The starting design is a 90-residue minibinder that lays its strands and loops against a LysR family transcriptional regulator from Rhizobium. All structures are modeled, and every statement about binding is a prediction drawn from the modeled interface rather than a measurement.

Starting binder: MSALEKGERYVRELRELAEEYGLTEIDGIPLENPRTGNPFYSPGFFRRGDKYIFILVSEDIVMVLIYDPDSKSIRLLKIDSVDELLEALE

Target: MADSSLKARRLGDLRAVVFGSPAYFATYGRPEHPDDLIRHQCVLRHAEGSGETWTFRIGGRRKAVRVHGRFGSDSAAATHAAVASGLGIGLTPLWQIRSLVDEGTVEVVLEDFEDSKIPIYAVWPSGKIPLAKTRLFVNELAARLKRERL

Modelled complex:
Amino acid sequence: MADSSLKARRLGDLRAVVFGSPAYFATYGRPEHPDDLIRHQCVLRHAEGSGETWTFRIGGRRKAVRVHGRFGSDSAAATHAAVASGLGIGLTPLWQIRSLVDEGTVEVVLEDFEDSKIPIYAVWPSGKIPLAKTRLFVNELAARLKRERL
Amino acid sequence: MSALEKGERYVRELRELAEEYGLTEIDGIPLENPRTGNPFYSPGFFRRGDKYIFILVSEDIVMVLIYDPDSKSIRLLKIDSVDELLEALE
Repeated sequence: MADSSLKARRLGDLRAVVFGSPAYFATYGRPEHPDDLIRHQCVLRHAEGSGETWTFRIGGRRKAVRVHGRFGSDSAAATHAAVASGLGIGLTPLWQIRSLVDEGTVEVVLEDFEDSKIPIYAVWPSGKIPLAKTRLFVNELAARLKRERL
Repeated sequence: MSALEKGERYVRELRELAEEYGLTEIDGIPLENPRTGNPFYSPGFFRRGDKYIFILVSEDIVMVLIYDPDSKSIRLLKIDSVDELLEALE
């Protein structure tokens, strides 16, 4: 929601997805429930420590699952490369890895247990009328991004 | 170099190449994620022919969104250089 000096157009919702490589899943199996993640190597989004907490929606309730792994990084790109190389299962915003999913380099799992949708906005100053082309672009981008289920 | 600095550098490079490659920078609407925890930023918005090109920085990743309004298609790709973007527009 924009404040009084800014206008906003909601473009869609980001998904945080659990993903892994086909080779990892062929070797170690695919998790079918968030609780299965304790038996997997998980690629952590922190450089420190050997564990972190991932949150899921299970039966309408939010549940925190403690995951562990031997590799972690503060770099999203490094975690994506690690997952794609078969080091384990990761968690990331889907739009950051869309091309990897489309290419089959990684696969999304546990989709039915995703916890949150994070809104994305286009934002502009109040009292300005966007150019017609800009307004059309934003409206069409919003519709397309909604269909992508980011 | 941070992804924000990289994204801004790519926009500057695109400005220098704009006439050669038929790009027009557009005064656009910044895309924002107002929540904490996964912010993103758009340092540049361009048009080439009928396509709209949006440079995005999401965490430490520089991405490009290419929207073709005629086909209603979107491409999202990670780039590590301006050359990768220019190749994608071919």

The binder's first strand pairs with a target strand, Pro30 and Glu32 making backbone hydrogen bonds to Val123 and Tyr121. Binder residues Phe40, Leu56, Ser58 and Met63 gather around the target's Trp95, while Phe45, Tyr52 and Tyr67 meet its helical Phe137. The binder loop carrying Glu59 and Asp60 reaches target residues Ser75, Ala76, Ala77 and Gln96, and binder Tyr67 and Lys72 both engage target Glu140. Each step mutates the baseline, the best binder so far.

In step 1, N38D/F45N/R47A/I74Y is predicted to make the design a far poorer binder, with no reliable pose. Binder Asn38 and Arg47 have no steady contacts to lose, but Phe45 rests on target Phe137, and Ile74 on Arg144 and Leu145. A small polar residue at 45 or a bulky ring at 74 could disturb this helical face.

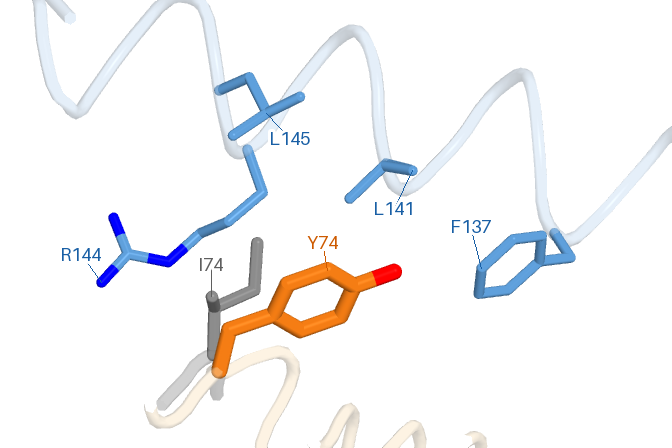
I74Y, overlaid on the baseline pose near Phe137, Leu141, Arg144 and Leu145, with the old side chain gray, the new one orange and target residues blue. In every panel, a dashed line is a polar contact in that particular model; only those that persist from model to model count as bonds in the text.

If we introduce R47E/Y52F in step 2, predicted binding holds about steady. Glu47, on the binder's second strand, forms a salt bridge with target Lys133, and Phe52 keeps the Phe137 contact while also touching Lys133. Binder Ser58 loses its hydrogen bond to Trp95. The charge pairing brings no clear net gain, and the baseline stays.

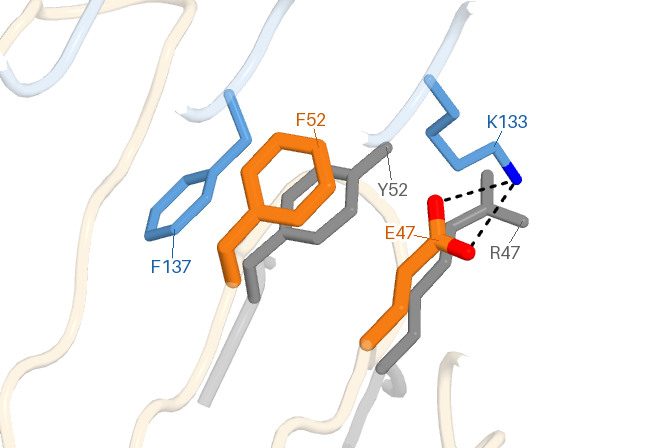
R47E and Y52F beside target Lys133 and Phe137.

Carrying E32L/R47N/Y67N in step 3, the binder forms a much weaker predicted interaction and cannot be placed with confidence. Glu32 pairs with the target through its backbone, which leucine could also do. The likelier cost is at binder position 67, where asparagine has no ring to lay against target Phe137 and may not reach Glu140.

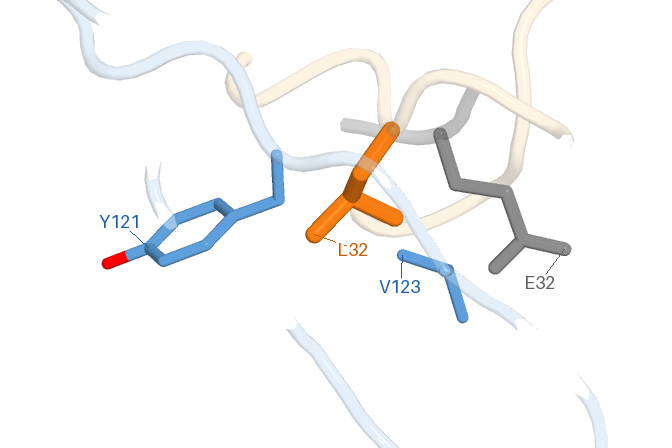
E32L beside target Tyr121 and Val123.

In step 4, L31K/Y52R/M63V/Y67F appears highly detrimental to predicted binding, leaving the pose uncertain. The mutations put positive charges beside the target's strand and its Phe137, shorten the side chain lying on Trp95 and Gln96, and remove the hydroxyl that bonds to Glu140. Any of these could contribute.

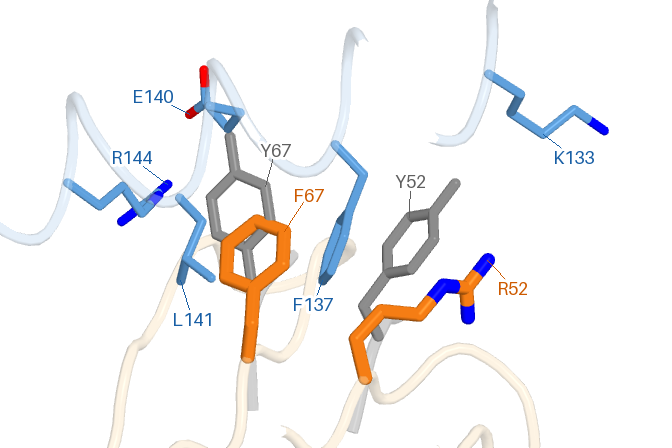
Y67F and Y52R near target Lys133, Phe137, Glu140 and Arg144.

Versus the baseline, Y52F/L76F in step 5 is predicted to bind about equally well. Binder Phe52 still meets target Phe137, so the tyrosine hydroxyl seems dispensable. On the binder's fifth strand, Phe76 extends leucine's contact with target Arg98 to Trp95 and Leu150, but the broader coverage yields no clear advantage and is not retained.

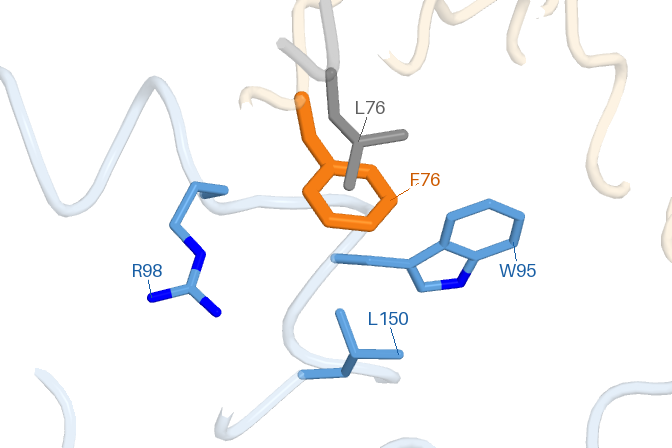
L76F among target Trp95, Arg98 and Leu150.

In step 6, I61E/P69L makes the design a far poorer binder in the model, without a trustworthy pose. Binder Ile61 sits against target Ala77 and Gln96, where a carboxylate would plausibly be costly to shield from water. Pro69 only grazes target Glu140, though replacing it could alter its loop.

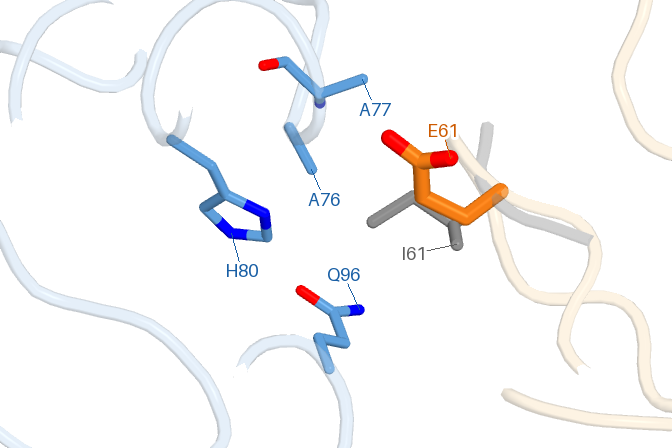
I61E, overlaid on the baseline pose near target Ala76, Ala77, His80 and Gln96.

With I29W/Y52F in step 7, we see essentially unchanged predicted binding. In its binder loop, Trp29 keeps isoleucine's contacts with target Thr134 and Val138 but loses Ala122, while Phe52 again rests on Phe137. The loop seems to accommodate a large ring without profiting from it, and the starting design remains the baseline.

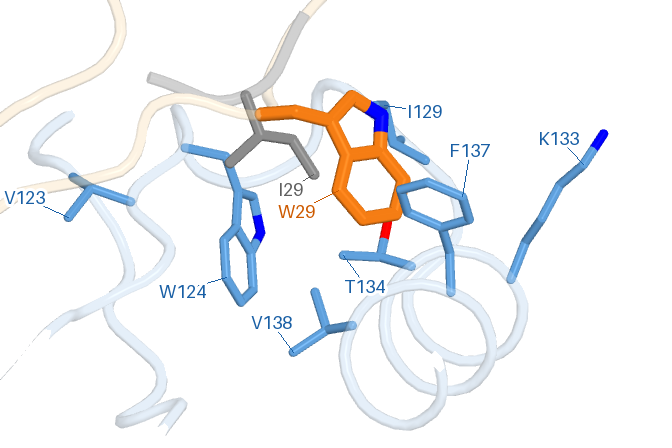
I29W near target Trp124, Thr134 and Val138.

Carrying L56M/I61V/K72F in step 8, the binder is expected to interact far more weakly, and its placement is unresolved. The first two mutations are conservative but reshape the surface facing target Trp95, Ala77 and Gln96. K72F removes the charge that pairs with target Glu140, a plausible contributor to the loss.

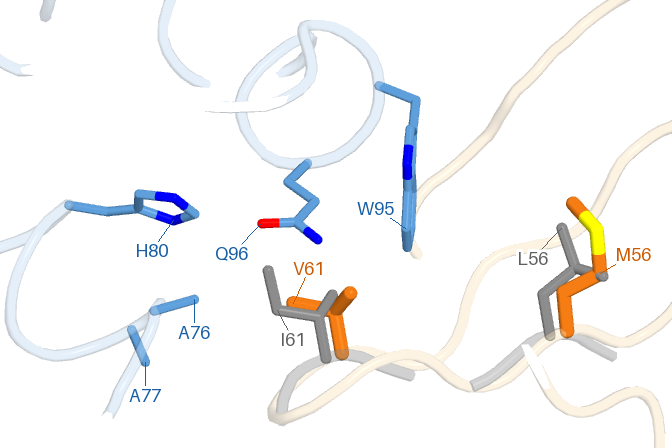
I61V and L56M near target Ala77, Trp95 and Gln96.

In step 9, P30K/E32M/L76F appears beneficial to predicted binding and becomes the baseline. Binder Lys30 and Met32 preserve the backbone bonds to target Val123 and Tyr121, and Phe76 spans Trp95, Arg98 and Leu150. Since L76F gave no clear gain alongside Y52F, the strand mutations may matter: replacing proline could ease strand geometry, and methionine is a less polar neighbor for Val123. The contacts alone do not settle this.

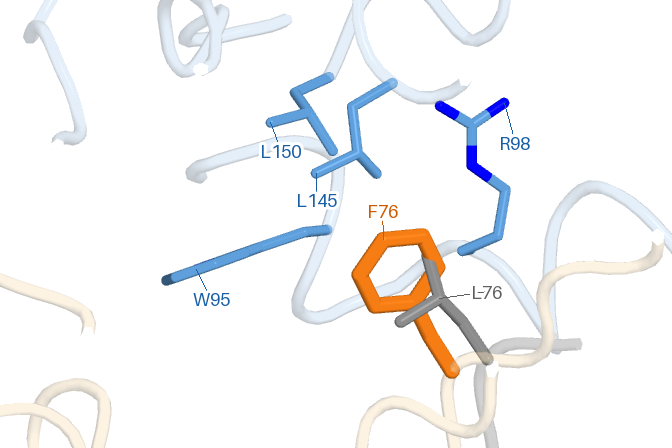
L76F near target Trp95, Arg98, Leu145 and Leu150.

Against this baseline, N33V/D60M/M63I in step 10 is predicted to bind much worse, and the pose shifts. Binder Met60 cannot reproduce aspartate's hydrogen bonds to target Ser75 and the Ala76 backbone, and only brushes Ser99. Ile63 scarcely reaches target Trp95, and the binder's Ser58 and Glu59 lose their links to target Gln96 and Arg45. Val33 finds target Ile120, evidently too little to compensate.

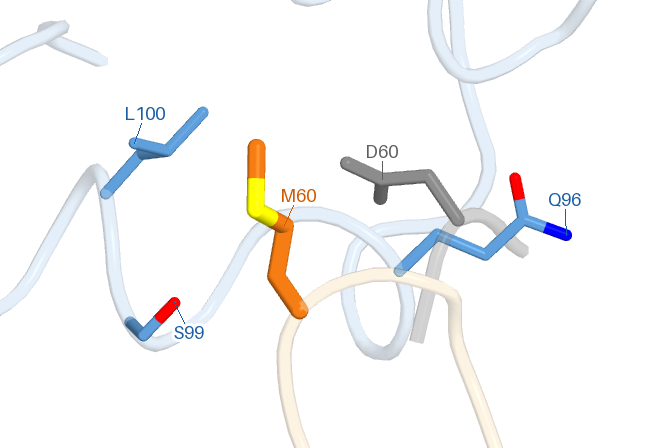
D60M near target Gln96, Ser99 and Leu100, with the previous binder overlaid on the new pose.

In step 11, D27Q/G28V/Y41I/F45L yields a far poorer predicted binder with no dependable pose. Glutamine removes the charge with which binder Asp27 pairs with target Lys128, valine restricts a glycine-containing loop, and leucine replaces a ring lying on target Phe137. Tyr41 has no steady contact, and the individual effects cannot be separated.

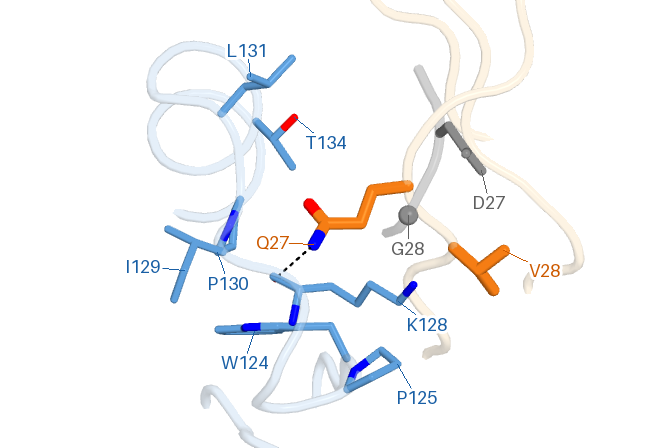
D27Q and G28V near target Trp124, Pro125 and Lys128.

If we introduce K30R/D60E/P69G/F76L in step 12, predicted binding is much looser and the pose is in doubt. Arginine should still permit backbone pairing with target Val123, and leucine at binder position 76 merely restores the original. Suspicion falls more on D60E, whose extra methylene could misplace the carboxylate at target Ser75 and Ala76, or on a loop loosened by Gly69.

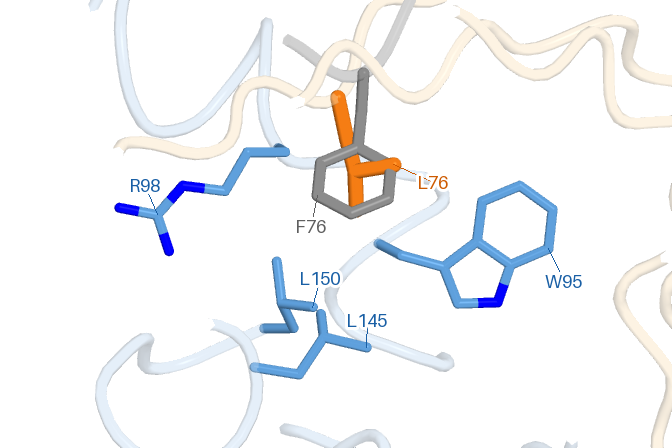
F76L near target Trp95, Arg98, Leu145 and Leu150.

Carrying R47E/Y52F/P69S/F76V in step 13, the binder forms a stronger predicted interaction, and all four mutations are kept. Binder Glu47 pairs with target Lys133, Phe52 stays on Phe137, and Ser69 lightly touches Glu140. Val76 gives up target Arg98 but retains Trp95 and Leu150, so a ring seems unnecessary there. R47E/Y52F was neutral in step 2, suggesting that the gain depends on the other mutations or the changed background.

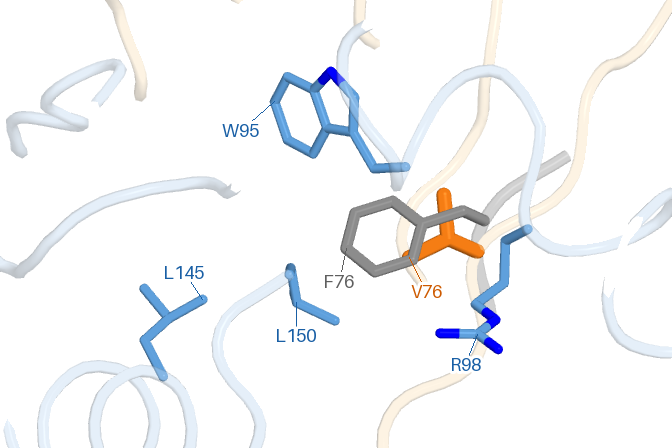
F76V near target Trp95, Arg98, Leu145 and Leu150.

In step 14, L23I/S58Q appears favorable for predicted binding and is carried forward. On the binder's third strand, Gln58 keeps serine's hydrogen bonds to target Trp95 and Gln96 and also reaches Pro93, while binder Ile61 gains contacts with target Ala76 and His80. The longer polar side chain probably fills this site better, although an indirect effect of Ile23, which has no steady target contact, is possible.

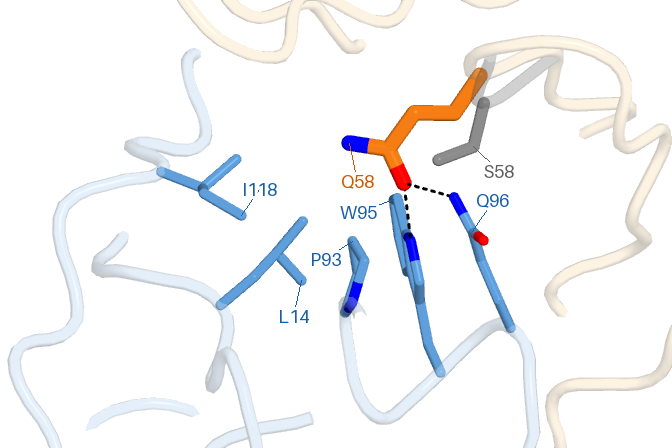
S58Q among target Leu14, Pro93, Trp95, Gln96 and Ile118.

Versus the baseline, L56S/E59Q/K72N in step 15 is computed to bind far worse. Binder Ser56 no longer reaches target Trp95, and Gln59 stays against target Ala76 but loses the hydrogen bond to Gln96. Asn72 exchanges the Glu140 salt bridge for a backbone hydrogen bond to target Arg144. Both nonpolar and polar contacts are thus eroded.

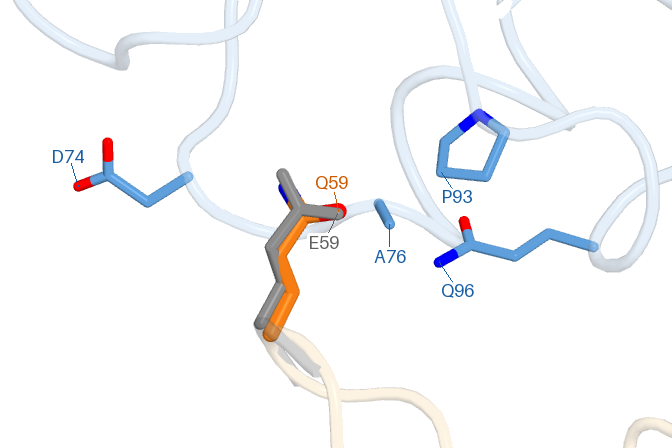
E59Q near target Asp74, Ala76, Pro93 and Gln96.

In step 16, N33D/E59P/D60E/K72M makes the design a much poorer predicted binder that cannot be reliably positioned. Proline and glutamate remodel the binder loop that bonds to target Gln96, Ser75 and the backbone of Ala76 and Ala77. Methionine offers target Glu140 no charge, and Asp33 adds one beside target Pro119.

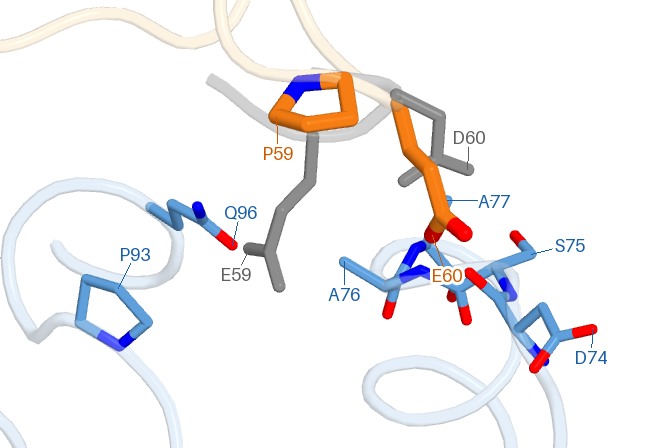
D60E and E59P, overlaid on the baseline pose near target Ser75, Ala76, Ala77 and Gln96.

With E47L/F52T/L77E in step 17, we see far looser predicted binding. Binder Leu47 cannot form the salt bridge to target Lys133, Thr52 still touches Phe137 but with a smaller surface, and Glu77 has no steady partner. Binder Phe45 also leaves target Phe137, and Lys72 parts from Glu140, suggesting a wider disturbance along the helix.

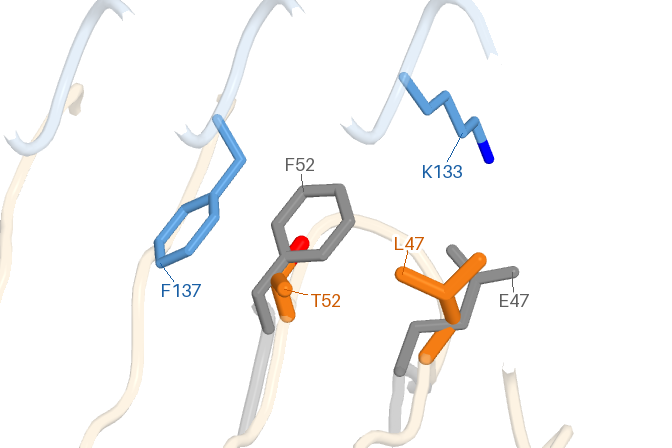
F52T and E47L beside target Lys133 and Phe137.

Carrying F40P/E59A/K72L in step 18, the binder makes a much weaker modeled interaction. Its Phe40 fills a hydrophobic patch formed by target Leu14, Trp95, Ile118 and Ile120, none of which proline holds. Ala59 loses the hydrogen bond to target Gln96, and Leu72 loses the Glu140 salt bridge, bonding to Arg144 through its backbone instead.

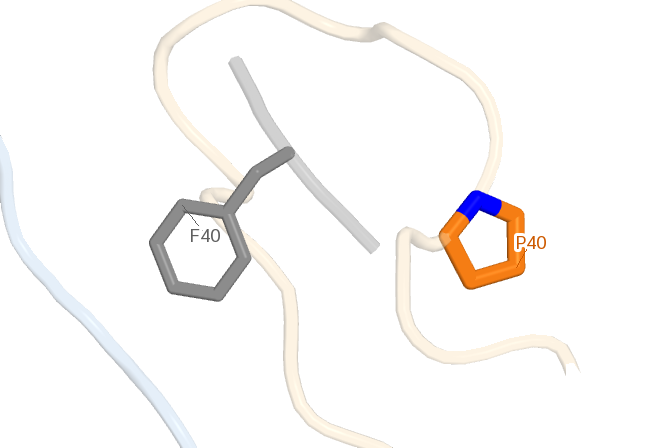
F40P, with the previous binder overlaid on the new pose and no target residue close enough to be drawn.

In step 19, K30W/F40L/F54I appears strongly detrimental to predicted binding. Binder Trp30 keeps the strand pairing and adds side-chain contacts with target Leu6 and Val123, and Ile54 still meets Phe137. Leu40, however, retains only Trp95 of the patch that phenylalanine covers. Together with step 18, this suggests that the site needs a large side chain, though neither step isolates the position.

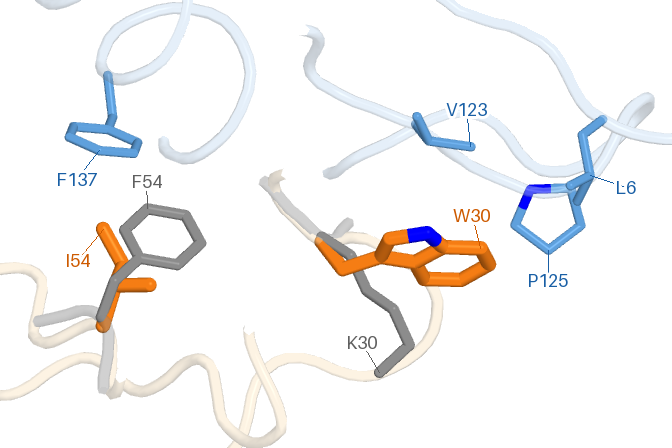
K30W and F54I near target Leu6, Val123, Pro125 and Phe137.

The best design overall is that of step 14, which differs from the start by L23I/P30K/E32M/R47E/Y52F/S58Q/P69S/L76V. It is predicted to bind far better than the starting design, with a confidently modeled interface.

Final binder: MSALEKGERYVRELRELAEEYGITEIDGIKLMNPRTGNPFYSPGFFERGDKFIFILVQEDIVMVLIYDSDSKSIRVLKIDSVDELLEALE

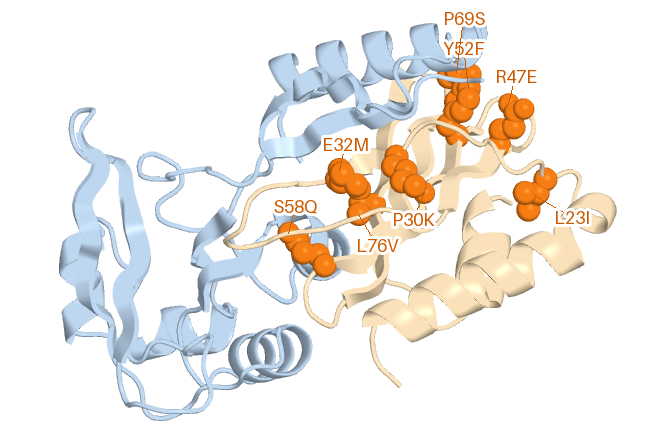
The final complex, with the target pale blue, the binder pale orange and side chains that differ from the start shown as orange spheres.

The predictions favor a binder that pairs its backbone with target Tyr121 and Val123 and covers two aromatic residues, Trp95 and Phe137. Lysine and methionine serve at the pairing positions, 30 and 32. Around Trp95, the favored binder side chains are a large ring at 40, leucine at 56, methionine at 63 and a hydrophobic residue at 76, where valine suffices. Around Phe137 they are aromatic rings at 45, 52, 54 and 67, with binder Ile74 lying farther along the same helix.

The favored polar contacts are binder Gln58 to target Trp95 and Gln96, Glu59 to Gln96, and the short Asp60 to Ser75 and the adjoining backbone, with nonpolar Ile61 alongside. Binder Tyr67 and Lys72 hold target Glu140, and Glu47 complements Lys133, although that bridge has no demonstrated benefit on its own. Because mutations came in groups, these preferences are inferences. The predictions disfavor shrinking the side chains around Trp95 and Phe137, placing charge at binder position 61, altering Glu59 or Asp60, and removing the positive charge at 72, while extra bulk at 29 or 76 offers no clear reward.